Mutating a Minibinder Against CutA

The target was the divalent-cation tolerance protein CutA.

Target sequence: MYLTVFCTVPDLETARRIARTLVHEELAACVNLLPGLTSVYRWQGQVEESSELLLIIKTRQERYPALEARIKALHPYQVPEIIALAIEQGSMSYLDWISESTGTGGVGG

Starting binder sequence: RRRSSRGGSRRERRKEAVVALIEEILARRGLRRYSAENMFALLKEADDEDTARAAARILGRESAEILFRLAAEV

Co-folded model of the target and the binder:
């Protein structure tokens, strides 16, 4: 099963560090960095607004526990947003590429 | 001589002091969602350009430079 994982980050430098680490360590096949996010939320009793970036991360289910742990280690927030959605359908060549790019100790899937 | 296995608790006290300093900086900058413990771990793990720039943006350039040195000594 393949996943799209959403993660919000406070700045471009954090976004790039997380994205590069996840791809380099083969925990994710691809990370899109989408700037221009305005987030509105309640934190410790106060409604706050902040500018963030959205990371759109593509990976396979087997990698998710290690991916989540690695994001938590790199994320400056106390409670980082990390949520996964199952990819119900996708082009076979792209999904195969995700498997090849996230293989444990090997190429291809 | 007592080079006891308690070196961990002395290191833990140094870590706590650095974390407390980070917490004060975060509070002064109004960064309420940030974790001082996570920032300490980022500073101690850091040996790349992206980490250095993120720390400088979050903590302030001068503070980040000092904190990199303090975290490395823990």
């Amino acid at each position: 099963m393949y996943l799209t994982v959403f993660c919000t980050v406070p700045d471009l430098e954090t976004a790039r560090r997380i994205a590069r680490t996840l791809v380099h360590e083969e925990l994710a096949a691809c990370v899109n960095l989408l700037p221009g996010l305005t987030s509105v939320y309640r934190w410790q009793g106060q409604v706050e607004e902040s500018s963030e970036l959205l990371l759109i991360i593509k990976t396979r289910q087997e990698r998710y526990p290690a991916l989540e742990a690695r994001i938590k280690a790199l994320h400056p927030y106390q409670v980082p947003e990390i949520i996964a959605l199952a990819i119900e359908q996708g082009s076979m060549s792209y999904l195969d590429w995700i498997s090849e790019s996230t293989g444990t100790g090997g190429v291809g899937g | 001589r007592r080079r006891s296995s308690r070196g961990g608790s002395r290191r833990e006290r140094r870590k706590e002091a650095v974390v407390a300093l980070i917490e004060e900086i975060l509070a002064r900058r109004g960064l309420r969602r940030y974790s001082a413990e996570n920032m300490f771990a980022l500073l101690k793990e850091a040996d790349d350009e992206d980490t250095a720039r993120a720390a400088a943006r979050i903590l302030g350039r001068e503070s980040a430079e000092i904190l990199f040195r303090l975290a490395a000594e823990v």

All structures and binding effects described here were computed, not measured.

The first variant gave the binder valine in place of Ile25 and arginine in place of Ala41. Predicted affinity was essentially unchanged. Neither original residue, in the first and second helices respectively, had steady contact with CutA, and the variant could not be placed reliably on the target. The starting design remained the parent sequence.

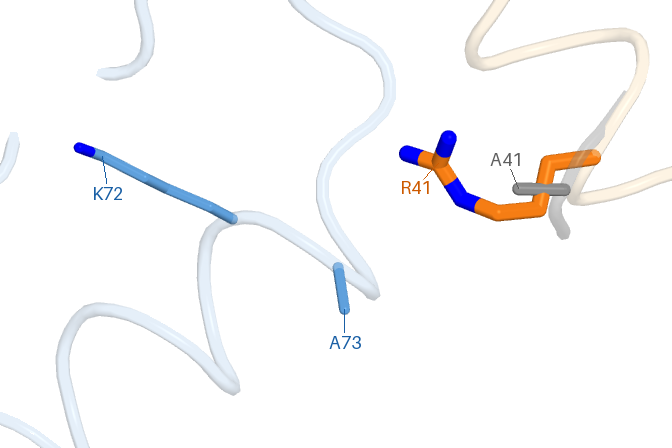
Arginine in place of Ala41 near CutA's Lys72 and Ala73, with the old side chain gray, the new one orange and target residues blue. Here and below, any dashes link polar atoms that lie close in one sampled model; the discussion ignores those that don't recur across predictions.

Variant 2 put phenylalanine in place of Arg33, isoleucine in place of Tyr34 and valine in place of Ser35, all in one binder loop. The predicted effect was negative. Arg33 had lain against CutA's Tyr41, Trp43 and Tyr77 and formed a salt bridge with its Glu52, while Tyr34 met the target's Pro10, Pro76 and Tyr77. The new contacts were uncertain, but phenylalanine could not have supplied that salt bridge.

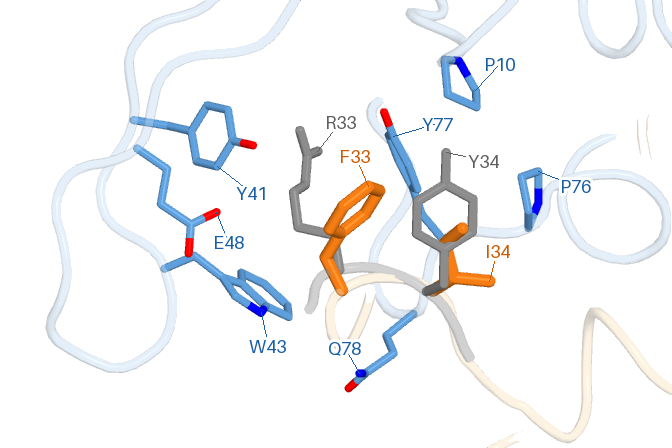
Phenylalanine and isoleucine in place of Arg33 and Tyr34, overlaid on the parent pose near CutA's Trp43 and Tyr77.

Phenylalanine in place of Ser35, arginine in place of Glu45 and histidine in place of Arg53 brought a predicted loss in variant 3. The binder's Ser35 had shared a backbone hydrogen bond with CutA's Pro76, and Arg53 had touched target Glu13. A bulky ring may have crowded the loop, though no dependable complex emerged to show it.

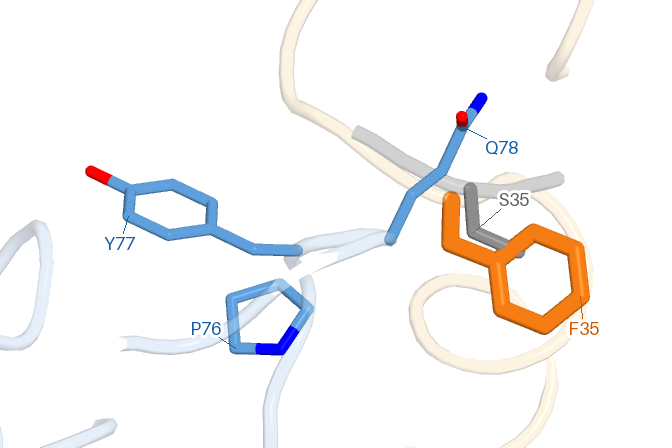
Phenylalanine in place of Ser35, beside CutA's Pro76, Tyr77 and Gln78.

Variant 4 carried asparagine in place of Asp50 and serine in place of Thr51, in the binder's third helix. Predicted affinity was lower. Both original residues had leaned on CutA's Arg17, and Asp50 had formed salt bridges with target Arg16 and Arg20. Removing the charge without adding nonpolar surface may have been costly, but the new geometry was unresolved.

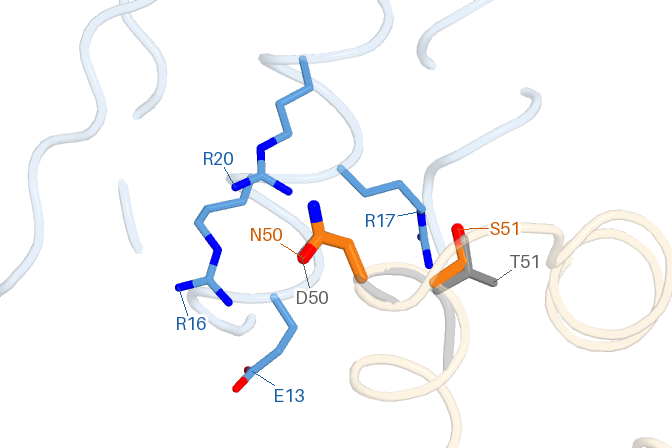
Asparagine and serine in place of Asp50 and Thr51, overlaid on the parent pose near CutA's Arg16, Arg17 and Arg20.

With histidine in place of Arg33, glutamine in place of Met39 and histidine in place of Leu42, variant 5 showed a predicted loss. In the binder's second helix, Met39 and Leu42 had covered CutA's Pro76. The binding mode was uncertain, but polar replacements plausibly suited that nonpolar ring poorly, and the arginine's charge was gone too.

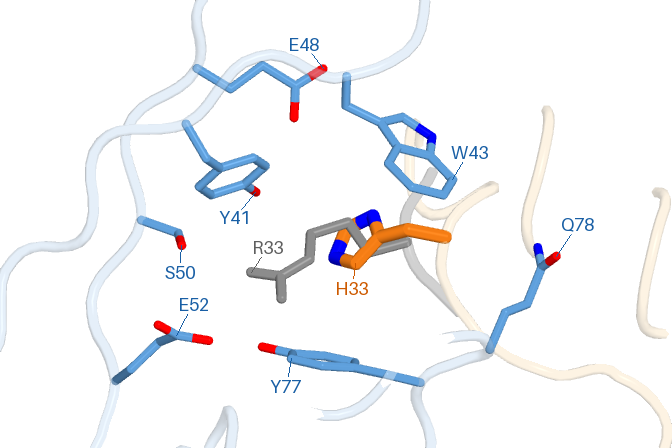
Histidine in place of Arg33, near CutA's Tyr41, Trp43 and Glu52.

Variant 6 had asparagine in place of Arg32 and phenylalanine in place of Arg33, and the predicted effect was negative. These binder arginines had paired with CutA's Glu48 and Glu52, respectively. Although the variant had no trustworthy placement, the result suggested that these acidic target strands favored positive partners.

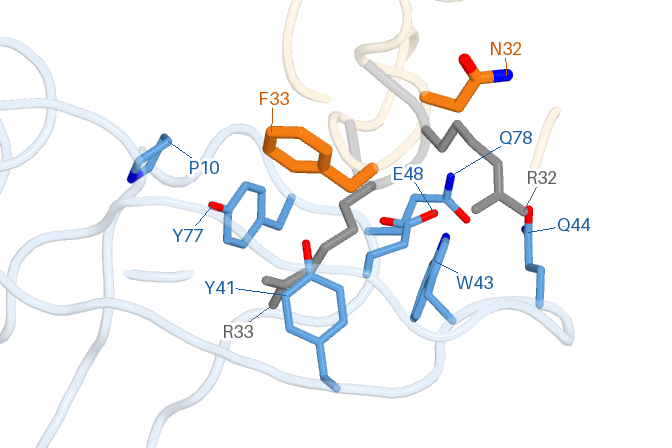
Asparagine and phenylalanine in place of Arg32 and Arg33, overlaid on the parent pose near CutA's Trp43 and Glu48.

Alanine in place of Arg33 and leucine in place of Arg57 lowered predicted affinity in variant 7. The binder's Arg57 had rested against CutA's Asp11. The new contacts could not be established, but alanine was presumably too short to reach across the target's aromatic rings as Arg33 had.

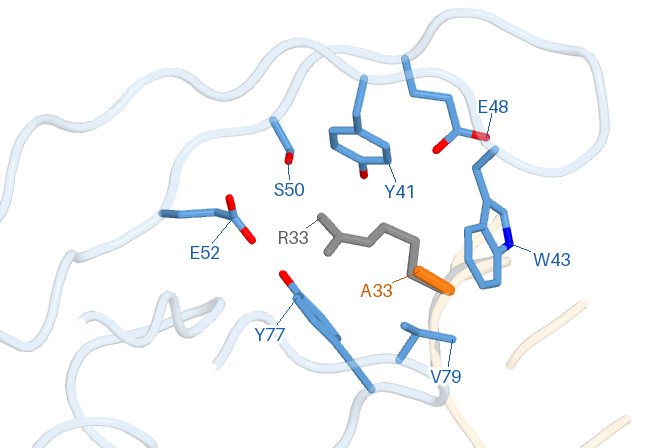
Alanine in place of Arg33, near CutA's Tyr41, Trp43 and Tyr77.

Variant 8 combined arginine in place of Lys15, isoleucine in place of Leu42 and alanine in place of Thr51. The predicted effect was positive. Binder position 15 stayed out of steady contact, Ile42 still met CutA's Leu74 and Pro76, and Ala51 still met its Arg17. These unchanged partners did not explain the improvement. This variant became the parent sequence.

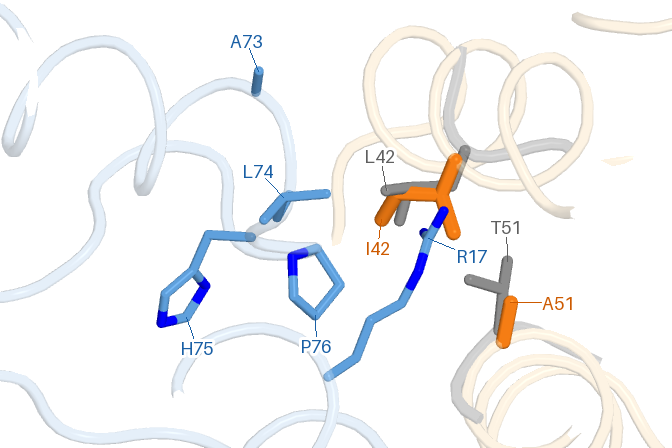
Isoleucine and alanine in place of Leu42 and Thr51, with CutA's Arg17, Leu74 and Pro76.

Proline in place of Glu49, leucine in place of Asp50 and serine in place of Arg57 gave variant 9 a predicted gain. In the binder's third helix, Leu50 traded salt bridges for packing against CutA's Arg17 and Arg20, plausibly along their hydrocarbon stems. Ser57 added a hydrogen bond to target Asp11, Pro49 made no steady contact, and Ile42 lost touch with target Leu74. No mutation could be credited alone, and all three were carried forward.

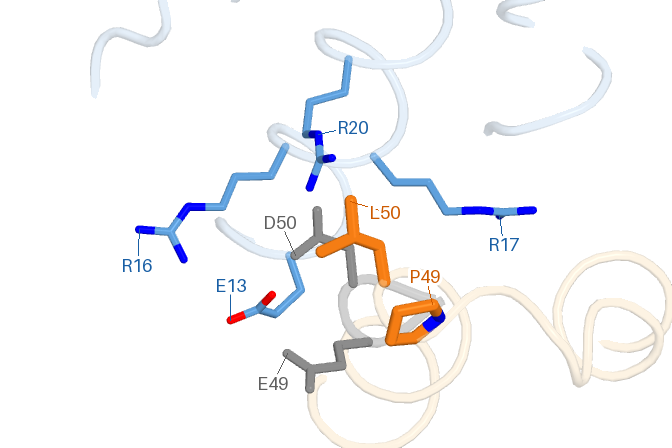
Proline and leucine in place of Glu49 and Asp50, near CutA's Arg16, Arg17 and Arg20.

Variant 10 had alanine in place of Leu31 and valine in place of Met39, and predicted affinity was higher. Binder loop position 31 had no steady partner before or after. Val39 only grazed CutA's Pro76, which Ile42 no longer reached, so the contacts offered no explanation. Both mutations entered the parent sequence.

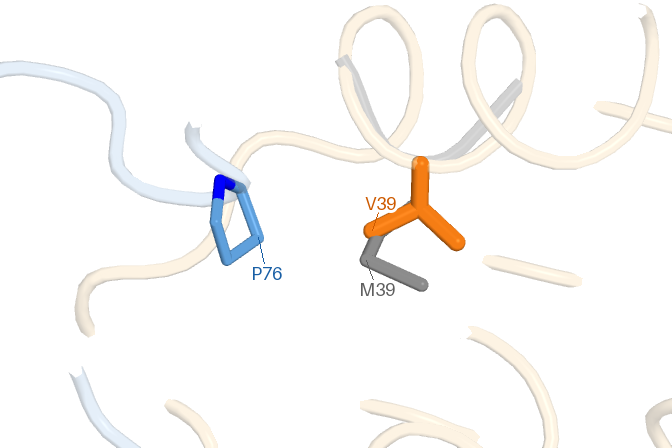
Valine in place of Met39, beside CutA's Pro76.

In variant 11, phenylalanine in place of Tyr34 and arginine in place of Ala41 produced a predicted gain. The binder's Phe34 kept the ring contacts with CutA's Pro10, Pro76 and Tyr77, though its backbone hydrogen bond to target Gln78 disappeared. Arg41 reached where alanine had not, hydrogen bonding to the backbone of CutA's Lys72 and Ala73. Elsewhere, binder Ile42 regained target Pro76, and binder Asp48 lost a salt bridge to target Arg17. Arg41 had brought no evident benefit in variant 1, so any contribution may have depended on the surrounding sequence. Both mutations were kept.

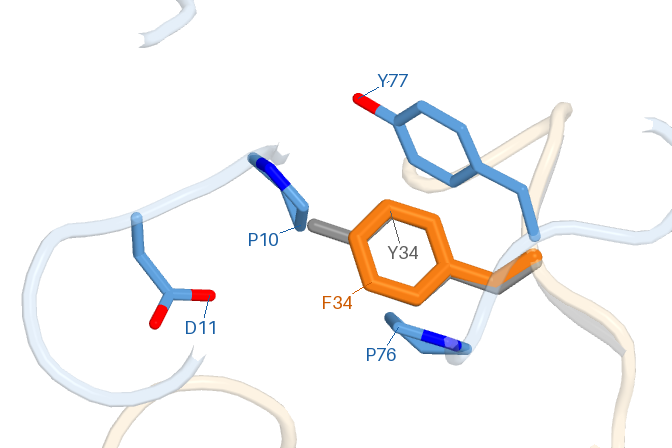
Phenylalanine in place of Tyr34, near CutA's Pro10, Pro76 and Tyr77.

Lysine in place of Arg32 and glutamine in place of Arg33 caused a large predicted loss in variant 12. The binder's Gln33 still lay among the target's aromatic rings, but the salt bridges to CutA's Glu48 and Glu52 vanished, as did hydrogen bonds to its Ser50 and its Trp43 backbone. Arginine's reach and broad, charged tip apparently offered something this pair could not.

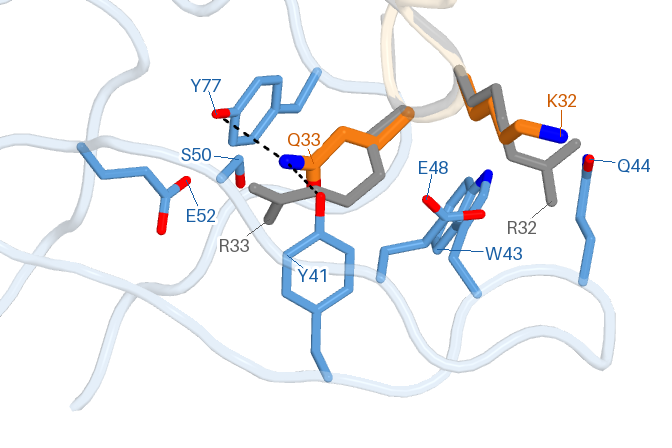
Lysine and glutamine in place of Arg32 and Arg33, with CutA's Trp43, Glu48 and Glu52.

Variant 13 carried leucine in place of Arg32, alanine in place of Val39 and serine in place of Ala54. Predicted affinity was much lower. No reliable complex emerged, but leucine could not have reproduced the polar bonds from the Arg32 side chain to CutA's Trp43 and Glu48. The other mutations, beside target Pro76 and Glu13, may also have contributed.

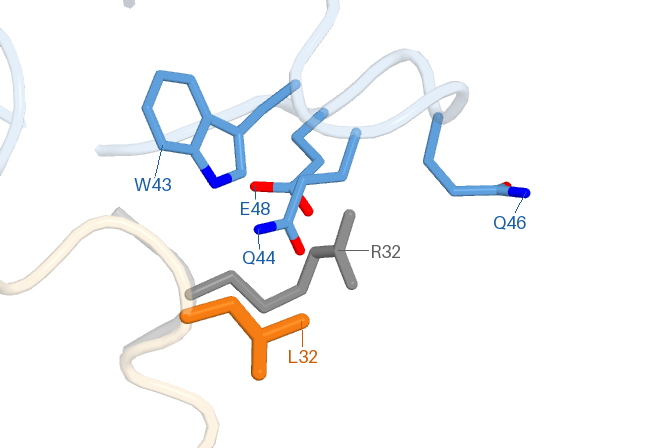
Leucine in place of Arg32, near CutA's Trp43 and Glu48.

For variant 14, with glutamate in place of Arg33, alanine in place of Val39 and asparagine in place of Arg41, the predicted effect was strongly negative. Its placement was uncertain, but the binder's Glu33 would probably have repelled CutA's Glu52, and Asn41 may have fallen short of the target backbone at Lys72 and Ala73.

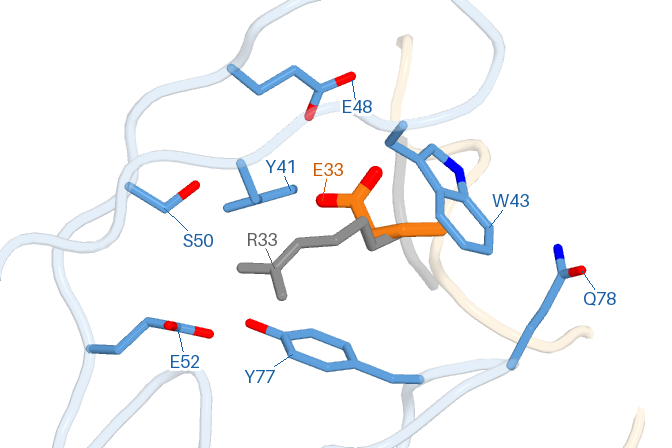
Glutamate in place of Arg33, near CutA's Glu48, Glu52 and Tyr77.

Histidine in place of Arg32, glycine in place of Arg33 and histidine in place of Asp48 gave variant 15 a large predicted loss. The binder's Asp48 had only brushed CutA's Arg17, so removal of the closely engaged arginines seemed the likelier cause, although the new interface was unresolved.

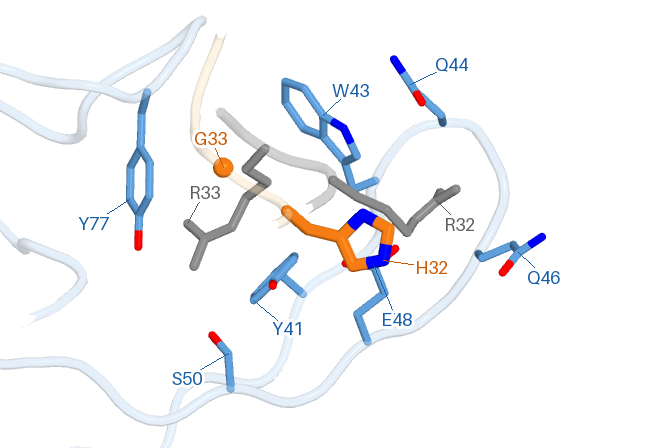
Histidine and glycine in place of Arg32 and Arg33, overlaid on the parent pose near CutA's Tyr41, Trp43 and Glu48.

Variant 16 restored tyrosine in place of Phe34 and threonine in place of Ala51. Predicted affinity was far lower. The binder's Tyr34 kept the same partners, and Thr51 even added a hydrogen bond to CutA's Arg17. However, binder Arg33 lost its hydrogen bond to target Ser50, and binder Arg53 its salt bridge to target Glu13, suggesting that the added bulk shifted the wider interface.

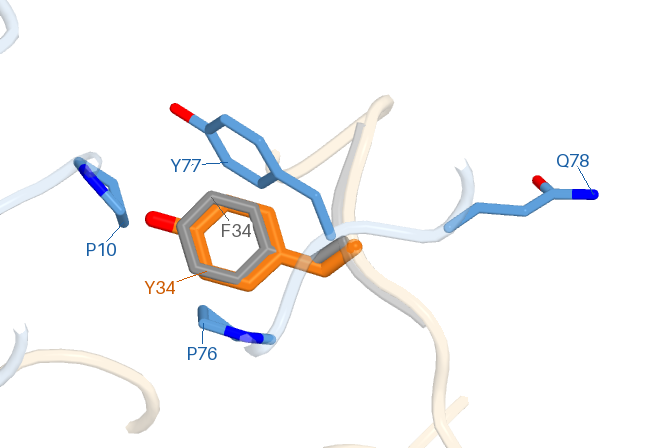
Tyrosine in place of Phe34, near CutA's Pro10, Pro76 and Tyr77.

In variant 17, tryptophan in place of Leu50, tyrosine in place of Ala51 and lysine in place of Ile58 had a strongly negative predicted effect. The binder's Tyr51 still met CutA's Arg17, but Trp50 lost hold of target Arg17 and Arg20, and Lys58 of target Pro76. Salt bridges from binder Glu45 and Arg53 also disappeared. The large rings and new charge may have kept the third helix from seating closely.

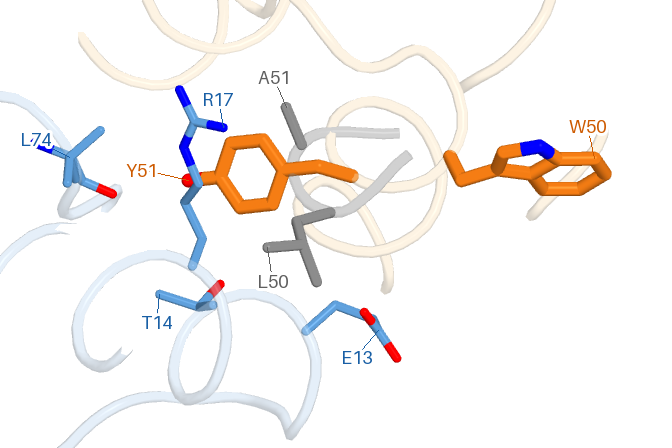
Tryptophan and tyrosine in place of Leu50 and Ala51 near CutA's Glu13 and Arg17, with the old binder overlaid on the new pose.

Variant 18, with asparagine in place of Ser35 and aspartate in place of Leu50, showed a predicted loss. The binder's Asn35 preserved serine's contacts and Asp50 formed a salt bridge with CutA's Arg20, but binder Asn38 lost its hydrogen bond to the backbone of target His75. The added charge pairing may not have repaid the loss of that bond and of leucine's nonpolar surface.

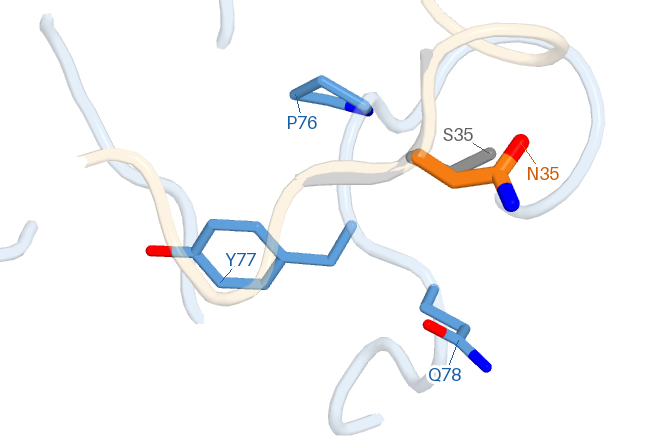
Asparagine in place of Ser35, beside CutA's Pro76, Tyr77 and Gln78.

Threonine in place of Ala51 and arginine in place of Ser57 left variant 19 with much lower predicted affinity. The binder's Arg57 touched CutA's Asp11 without serine's hydrogen bond. Thr51 again bonded to target Arg17 while binder Arg33 lost hydrogen bonds, here to target Ser50 and Tyr77. The resemblance to variant 16 cast suspicion on threonine, though it was never tested alone.

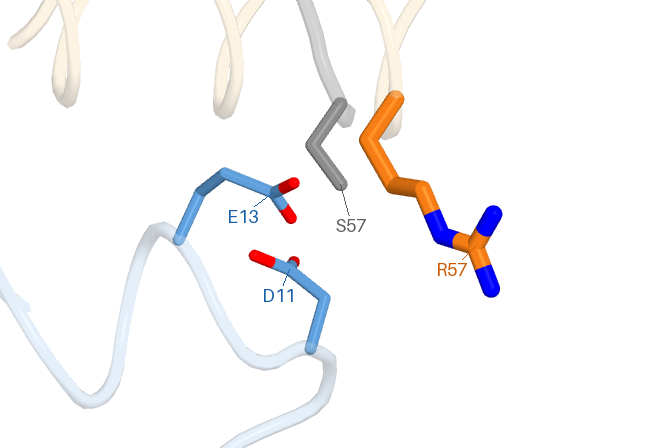
Arginine in place of Ser57, beside CutA's Asp11 and Glu13.

The best design was variant 11, which accumulated the mutations of variants 8 through 11 and had far higher predicted affinity than the start.

Final binder sequence: RRRSSRGGSRRERRREAVVALIEEILARRGARRFSAENVFRILKEADDPLAARAAASILGRESAEILFRLAAEV

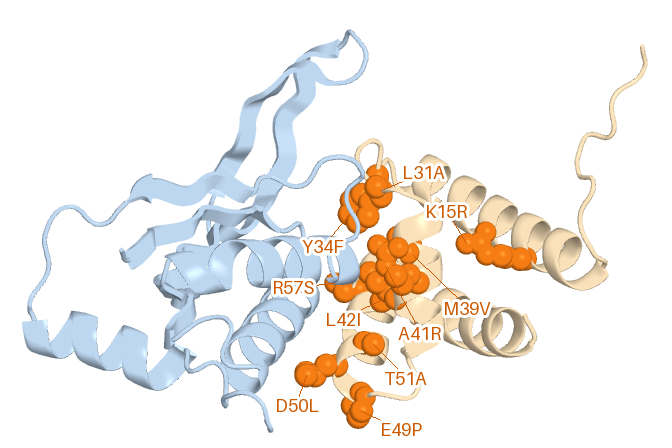
The final complex, with CutA pale blue, the binder pale orange and side chains that differ from the start as orange spheres.

The predictions favored a binder loop with arginines at 32 and 33, engaging CutA's Glu48, Glu52 and nearby aromatic rings, followed by phenylalanine at 34 and a small serine at 35 beside target Pro76. In the second helix, they favored Asn38 and Arg41 as hydrogen bond donors to the target backbone, with nonpolar Ile42 joining the third helix's Ile58 against target Pro76. That third helix fared best with leucine at 50 and a compact alanine at 51 against CutA's arginines, and a short, polar serine at 57 beside its Asp11. Because mutations always came in groups, these preferences were inferences. The predictions disfavored variants that replaced either loop arginine, enlarged binder positions 35 or 51, or put polar side chains at binder positions 42 or 58.